Mutations in a nanobody designed against NifZ

The target is the nitrogen fixation protein NifZ from Rhodanobacteraceae, possibly a single domain of it: MSGSPIKARLIAEIPVERVDFASGEGAAWPVIGDIVELDQGFTGPNGQPMGMVVCFNDDRSVRWAADVLDSEIELLS

The starting binder is a nanobody (VHH): QVQLQESGGGLVQAGGSLRLSCAASGSISSIRLVGWYRQAPGKQREFVAISMGLNTQDAGSVKGRFTISRDNAKNTVYLQMNSLEPEDTAVYYCNVLKRRNEYWGQGTQVTVSA

Co-folded model of the target and the binder:
């Protein structure tokens, strides 16, 4: 299925252990305000909803990817 | 360390199909981000498709004609390429991304004749 991705804004800091990938050098690390695309959801250890998100550069290379809580993102309408 | 080797390229007429393979030297089951990029002569490498765990995306330039998939048991990533156009002529590269590392293959040539 190649439907449109679900987009969100990062509204909280992400602990380092939940960052799966961050591109090379410089300011690739997650920053509050980054626009991300939600890939998949899962249930966290305390039963809370979580999801994997990916932040892309303008050229669609991956800037970073991480697991986030629902409370750490704001879905974009 | 992960080493990647692409295969399955070749010469195909416009409208045809090819399936590219990208064999990994180690297990990719823990790697959530795998992708395909391409580079035509005189151009910068451009995004083609990415698998992000459960969902996939493709570039607008391929318009749903290409499908990325993976078989973790075979440590292999695939790109199914349908309705090929001469503009798809390029060297195709796979990559995998984990932590702070990007691993790239050496590429496979795809040539689409009119």
């Amino acid at each position: 299925m190649s439907g449109s991705p679900i987009k969100a804004r990062l509204i909280a800091e992400i602990p380092v252990e939940r960052v799966d990938f961050a591109s090379g050098e410089g300011a690739a690390w997650p920053v509050i305000g980054d626009i991300v695309e939600l890939d998949q959801g899962f249930t966290g250890p305390n039963g809370q909803p979580m999801g994997m998100v990916v932040c892309f550069n303008d050229d669609r290379s991956v800037r970073w990817a991480a697991d986030v809580l629902d409370s750490e993102i704001e879905l974009l309408s | 360390q992960v080493q990647l080797q692409e295969s399955g390229g070749g010469l195909v007429q416009a409208g045809g199909s090819l399936r590219l393979s990208c064999a990994a030297s180690g297990s990719i089951s823990s790697i959530r981000l795998v992708g395909w990029y391409r580079q035509a002569p005189g151009k910068q490498r451009e995004f083609v498709a990415i698998s992000m765990g459960l969902n996939t995306q493709d570039a607008g330039s391929v318009k749903g004609r290409f499908t990325i998939s993976r078989d973790n048991a075979k440590n292999t990533v695939y790109l199914q390429m349908n309705s090929l156009e001469p503009e798809d002529t390029a060297v195709y590269y796979c990559n995998v991304l984990k932590r702070r590392n990007e691993y790239w293959g050496q590429g496979t040539q795809v040539t689409v004749s009119a």

The site combines hydrophobic strand residues of the target (F21, M52, V54, F56), several aspartates (D20, D39, D67) and a loop bearing R60 and V62. The binder's CDR1 meets target M52 and D67, CDR2 lies against target D39, and CDR3 pairs with the backbone of target D20 and A22. Numbering is sequential along each chain, with no antibody scheme, and all mutations are in the binder. Every structure and outcome here is computed, and none has been tested experimentally.

1. L33Y+Q57E+E102W alters each CDR. Initially, L33 touches target M52, Q57 hydrogen-bonds to target E37 and R60, and E102 rests on target F21. Predicted affinity falls sharply. The candidate has no reliable placement, so contacts cannot show which mutation is responsible.

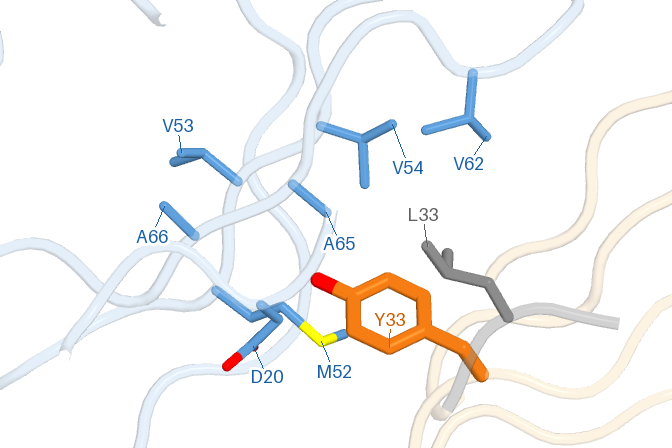
L33Y is shown near target M52, V54 and V62, with the old side chain gray, the new one orange and target residues blue. The close-ups each come from a single predicted structure, whose polar contacts are dashed; the text goes by what most predictions agree on, which may be fewer bonds.

2. L33Y+L97F+K98Q replaces the leucine on target M52, the leucine on target F21 and V62, and the lysine salt-bridged to target D20. The result is a large predicted loss, with no dependable pose. Crowding by the rings and removal of the charge are both plausible causes.

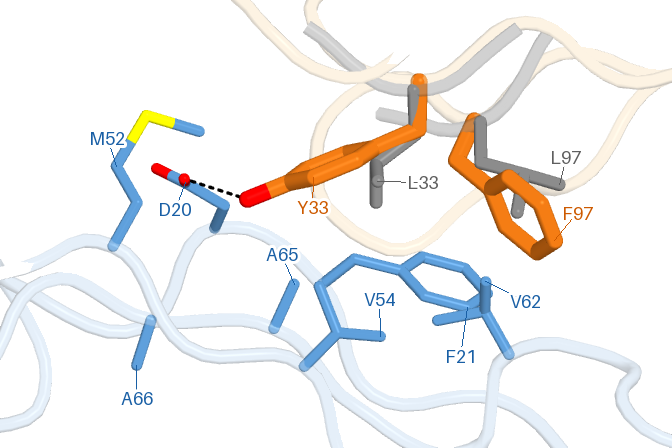
L33Y+L97F is shown with target F21, M52 and V62.

3. L33H+L97I changes the same leucines, which cover target M52, F21 and V62. Computed binding goes down, and the starting design remains the running best. The pose is uncertain, but polar histidine or differently branched isoleucine may fit this hydrophobic surface less well.

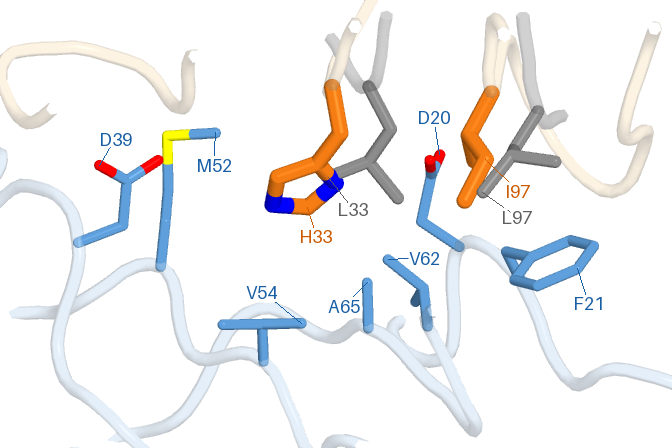
L33H+L97I appears beside target F21, M52 and V62.

4. R99G removes the side chain of a residue whose backbone hydrogen-bonds to that of target D20 and A22. Predicted affinity rises, and the mutation is carried forward. Glycine keeps those bonds, while binder R100 gains contact with target A22. Backbone pairing needs no arginine, and its removal may let the loop settle more comfortably.

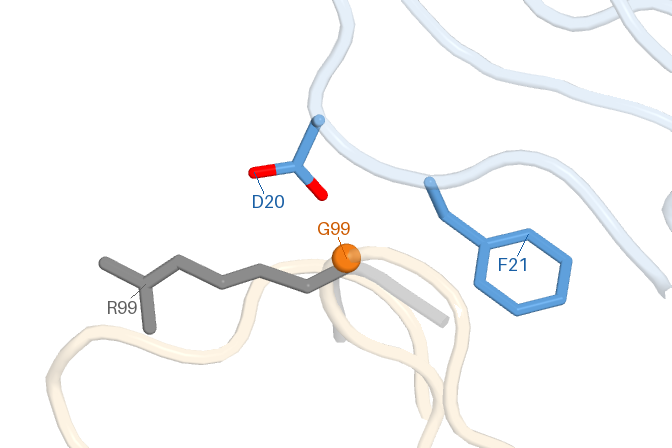
R99G is shown next to target D20 and F21.

5. L97F+K98D enlarges the residue on target F21 and V62 and reverses the charge paired with target D20. It is predicted to weaken binding greatly. No trustworthy pose emerges, although repulsion between binder D98 and target D20 is a likely contributor.

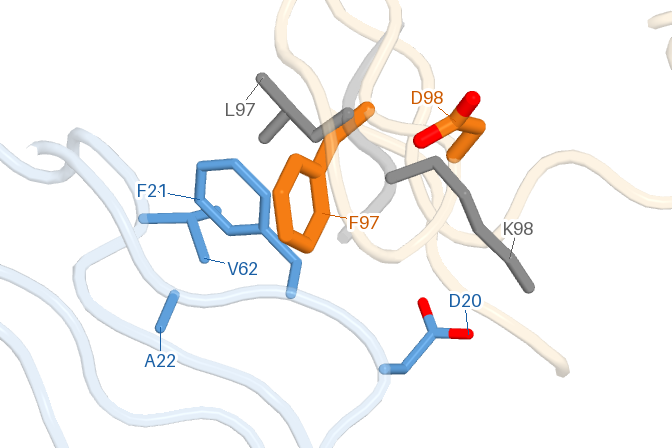
L97F+K98D is overlaid on the earlier pose, with target D20, F21 and V62.

6. In L33F+L54S, the first leucine touches target M52 and A65, while the second touches target Q40 and bonds through its backbone to target D39. Predicted affinity is much lower, and the binding geometry is unresolved. Extra bulk in CDR1 or lost nonpolar surface in CDR2 could be responsible.

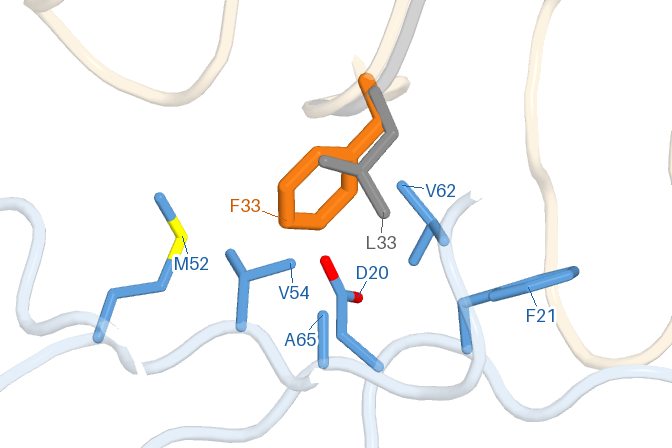
L33F is drawn with target M52, V54 and A65.

7. R32H+G99K+R100Y replaces the arginine that touches target M52 and pairs with target D67, the glycine bonded to target D20 and A22, and the arginine against target A22 and W29. Computed binding drops steeply. The complex cannot be modelled confidently, but mostly neutral histidine would probably give up the salt bridge.

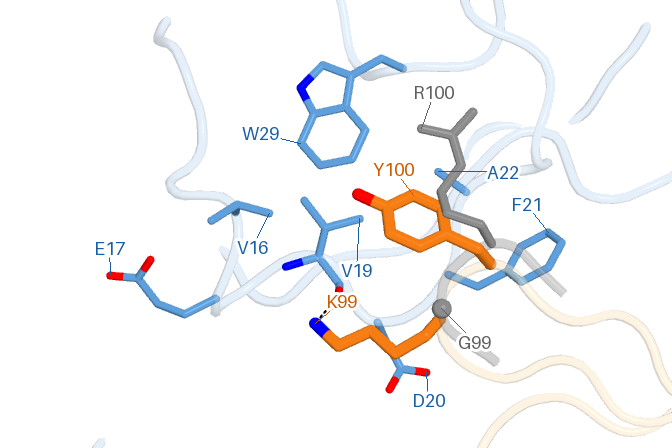
G99K+R100Y appears with target D20, A22 and W29.

8. G53P+L54V+E102S changes a glycine that grazes target D39, the leucine at target D39 and Q40, and a glutamate that touches target F21 and hydrogen-bonds to target S23. This brings a predicted gain and a new running best. P53 now lies against target Q40 and M52, binder V54 keeps the backbone bond and contacts target D39 and Q40, and S102 hardly reaches target F21. Binder F47, I50 and Q57 gain packing, although N55 and Q57 lose hydrogen bonding. Proline may fill space and stiffen CDR2, but its contribution is not isolated.

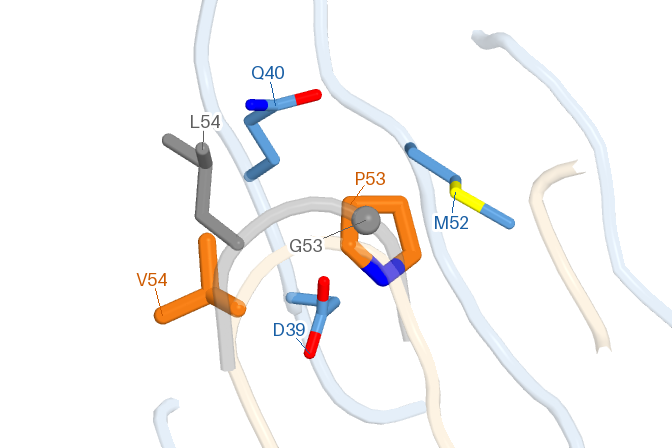
G53P+L54V is shown against target D39, Q40 and M52.

9. L97Q puts an amide in place of the leucine resting on target F21. Predicted affinity falls. Glutamine still touches that ring, while binder R32 gains a salt bridge to target D20 and binder Q57 a hydrogen bond to target R60. A loss despite these additions suggests that nonpolar leucine is the better partner for the ring.

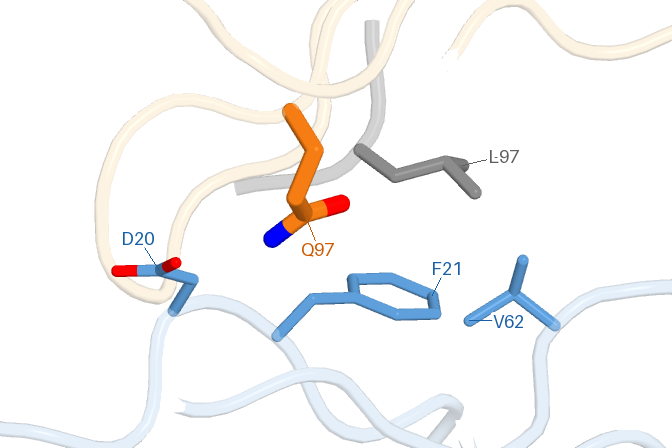
L97Q is drawn beside target D20, F21 and V62.

10. R32H+N55D+G99T alters the arginine at target M52 and D67, the asparagine hydrogen-bonded to target D39, and the glycine paired with target D20 and A22. A large predicted loss follows, without a reliable pose. Removing positive charge and adding negative charge probably suits these aspartates poorly.

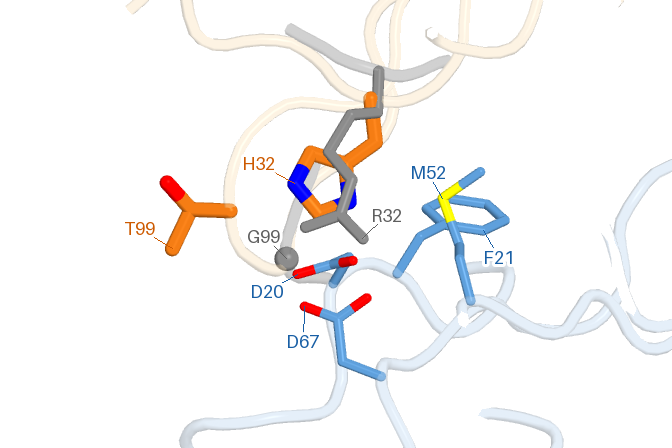
R32H+G99T appears with target D20, M52 and D67.

11. L33E+L97Y+G99V replaces the leucine on target F21 and M52, the other leucine on target F21, and the glycine bonded to target D20 and A22. Predicted affinity is essentially unchanged, so the running best stands. E33 contacts target V54 and V62 but sits near the like charge of target D20. Y97 touches target F21, S61 and V62, hydrogen-bonding to the backbone of the last, and V99 keeps only the pairing with target A22. Binder Y37 also bonds to the backbone of target R60 and S61. These new bonds may offset the repulsion and some packing lost elsewhere.

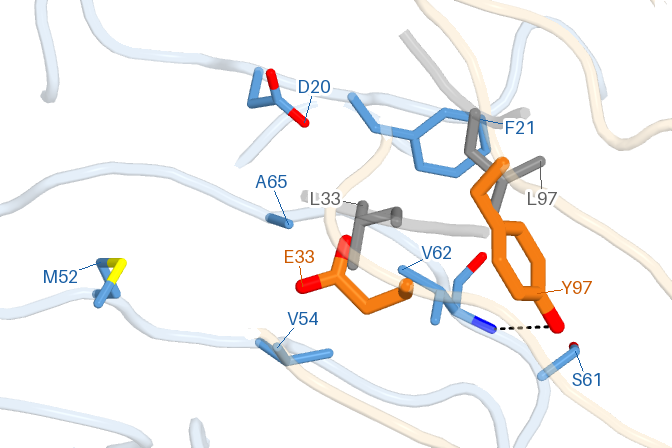
L33E+L97Y is shown with target D20, F21, S61 and V62.

12. V34M+Q57S changes a valine with no persistent target contact and a glutamine lying on target F56 and R60. Computed binding goes up, and both mutations are kept. S57 retains contact with target F56 and hydrogen-bonds to the backbone of target R60. Binder R32 adds a salt bridge to target D20, and binder F47 reaches target D59. The short hydroxyl side chain may fit this loop better, though M34, still without stable contact, could act indirectly.

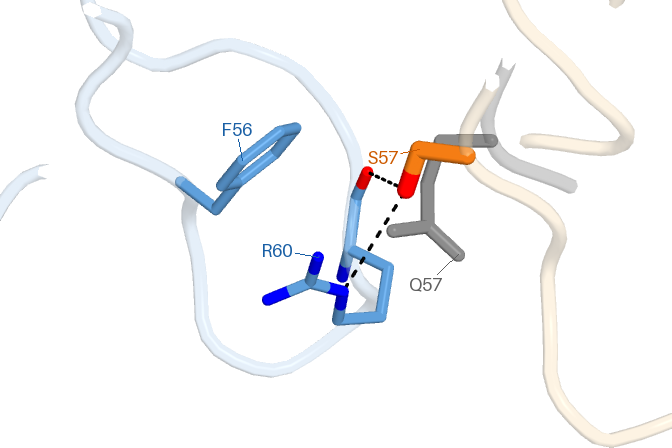
Q57S is drawn with target F56 and R60.

13. P53E+L97E+R100A replaces the proline on target Q40 and M52, the leucine on target F21 and V62, and the arginine on target W29. Predicted affinity is far lower. The binder shifts: E53 makes no lasting contact, A100 only brushes target G24, and L33 leaves target M52, although E97 still meets target F21. Lost packing and added negative charge near an acidic site probably both contribute.

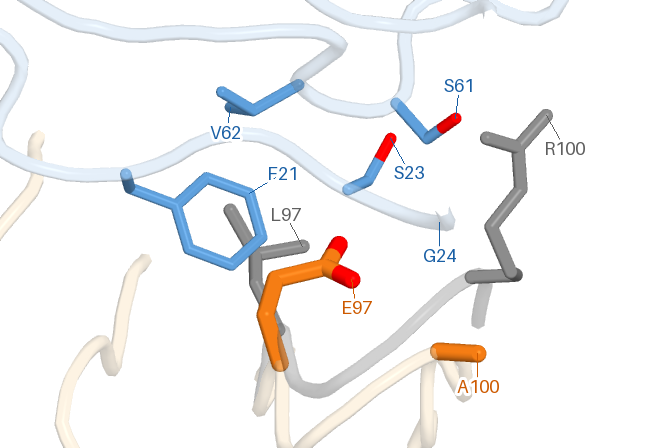
L97E+R100A is shown with target F21, G24 and V62, the old binder overlaid on the new pose.

14. L97F+R100K makes conservative exchanges at the leucine on target F21 and V62 and the arginine on target W29. The pair is predicted to weaken binding. K100 still touches target W29, but F97 keeps only target F21, and binder G99 loses its bond to target A22. Either mutation may nudge CDR3 out of alignment.

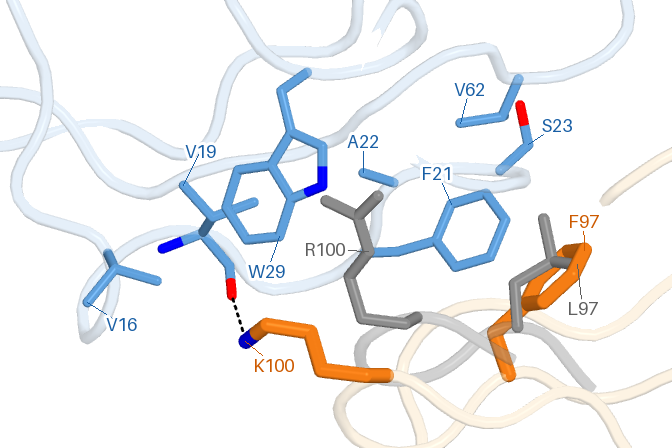
L97F+R100K appears beside target F21, W29 and V62.

15. M52Y+V54A+G99I changes the binder's methionine on target V54 and F56, its valine on target D39 and Q40, and its glycine paired with target D20 and A22. Computed binding goes down sharply. Y52 adds contact with target D39, A54 loses target Q40, and I99 reaches target V19 and W29 but no longer bonds to target A22. Binder N55 also loses a hydrogen bond to target D39. The larger side chains may gain contact at the expense of hydrogen-bond geometry.

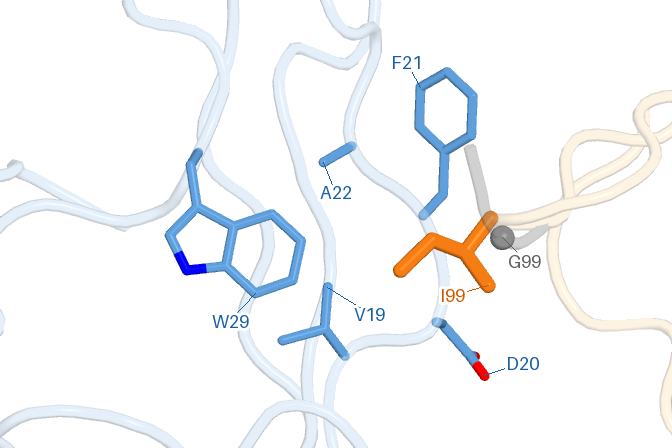
G99I is shown among target V19, D20, A22 and W29.

16. P53G+V54D replaces the CDR2 residues that together cover target D39, Q40 and M52. The predicted loss is large, and the binder's placement is uncertain. Glycine probably loosens the loop, while aspartate would bring a like charge beside target D39.

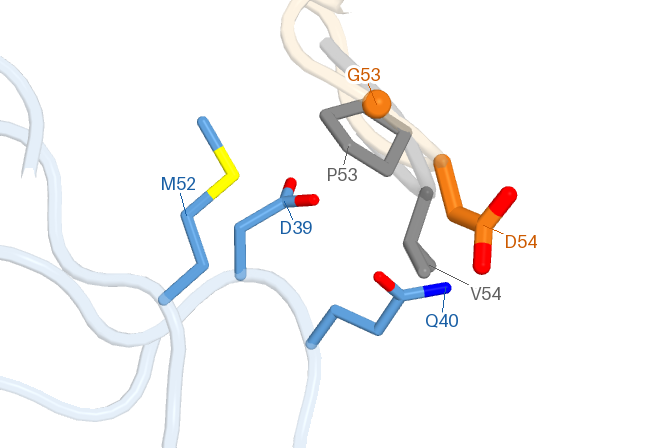
P53G+V54D is overlaid on the earlier pose, with target D39, Q40 and M52.

17. L33F+L97K+G99H alters the leucine on target F21 and M52, the leucine on target F21 and V62, and the glycine bonded to target D20 and A22. Predicted affinity is lower. F33 contacts target M52 and A65, K97 keeps only target F21, and H99 loses the backbone pairing. Binder K98 gives up its salt bridge, and binder R100 trades target W29 for bonds to the backbone of target V16 and V19. This rearrangement of CDR3 plausibly explains the loss.

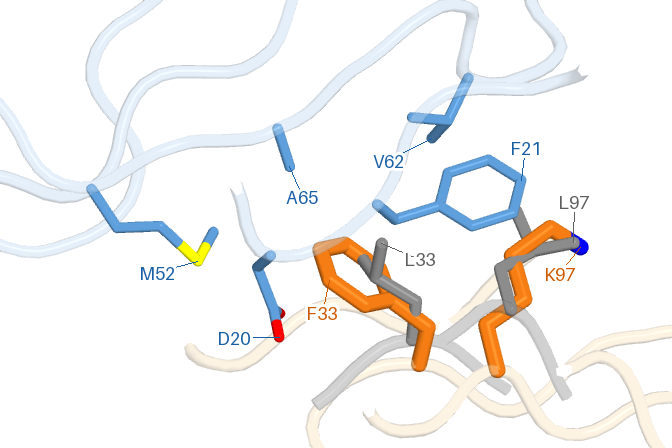
L33F+L97K is drawn with target F21, M52, V62 and A65.

The best design overall is candidate 12, which carries V34M+G53P+L54V+Q57S+R99G+E102S and has far higher predicted affinity than the start: QVQLQESGGGLVQAGGSLRLSCAASGSISSIRLMGWYRQAPGKQREFVAISMPVNTSDAGSVKGRFTISRDNAKNTVYLQMNSLEPEDTAVYYCNVLKGRNSYWGQGTQVTVSA

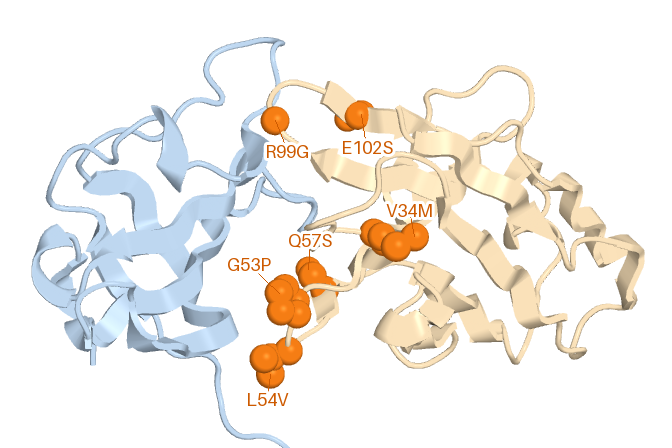
The final complex is shown with the target pale blue, the binder pale orange and the side chains that differ from the start as orange spheres.

The predictions favor a binder with medium-sized hydrophobic side chains at the centre: L33 on target F21 and M52, L97 on target F21 and V62, and binder M52 on target V54 and F56. Around these they favor positive charge, with R32 and K98 facing target D20, R32 also pairing with target D67, and R100 lying on target W29. In CDR2, compact nonpolar residues at 53 and 54 cover target Q40, neutral N55 hydrogen-bonds to target D39, and a small polar residue at 57 reaches the backbone of target R60. Glycine at 99, which preserves the pairing with target D20 and A22, gives the only predicted gain traced to a single mutation.

The predictions disfavor glutamine at binder position 97 and, on the weaker evidence of combined mutations, histidine at 32, acidic residues at 53 to 55 or 98, and aromatic rings at 33. Phenylalanine at 97 appears only in predicted losses, whereas tyrosine there is tolerated alongside E33 and V99, so departures from this pattern may need compensating hydrogen bonds.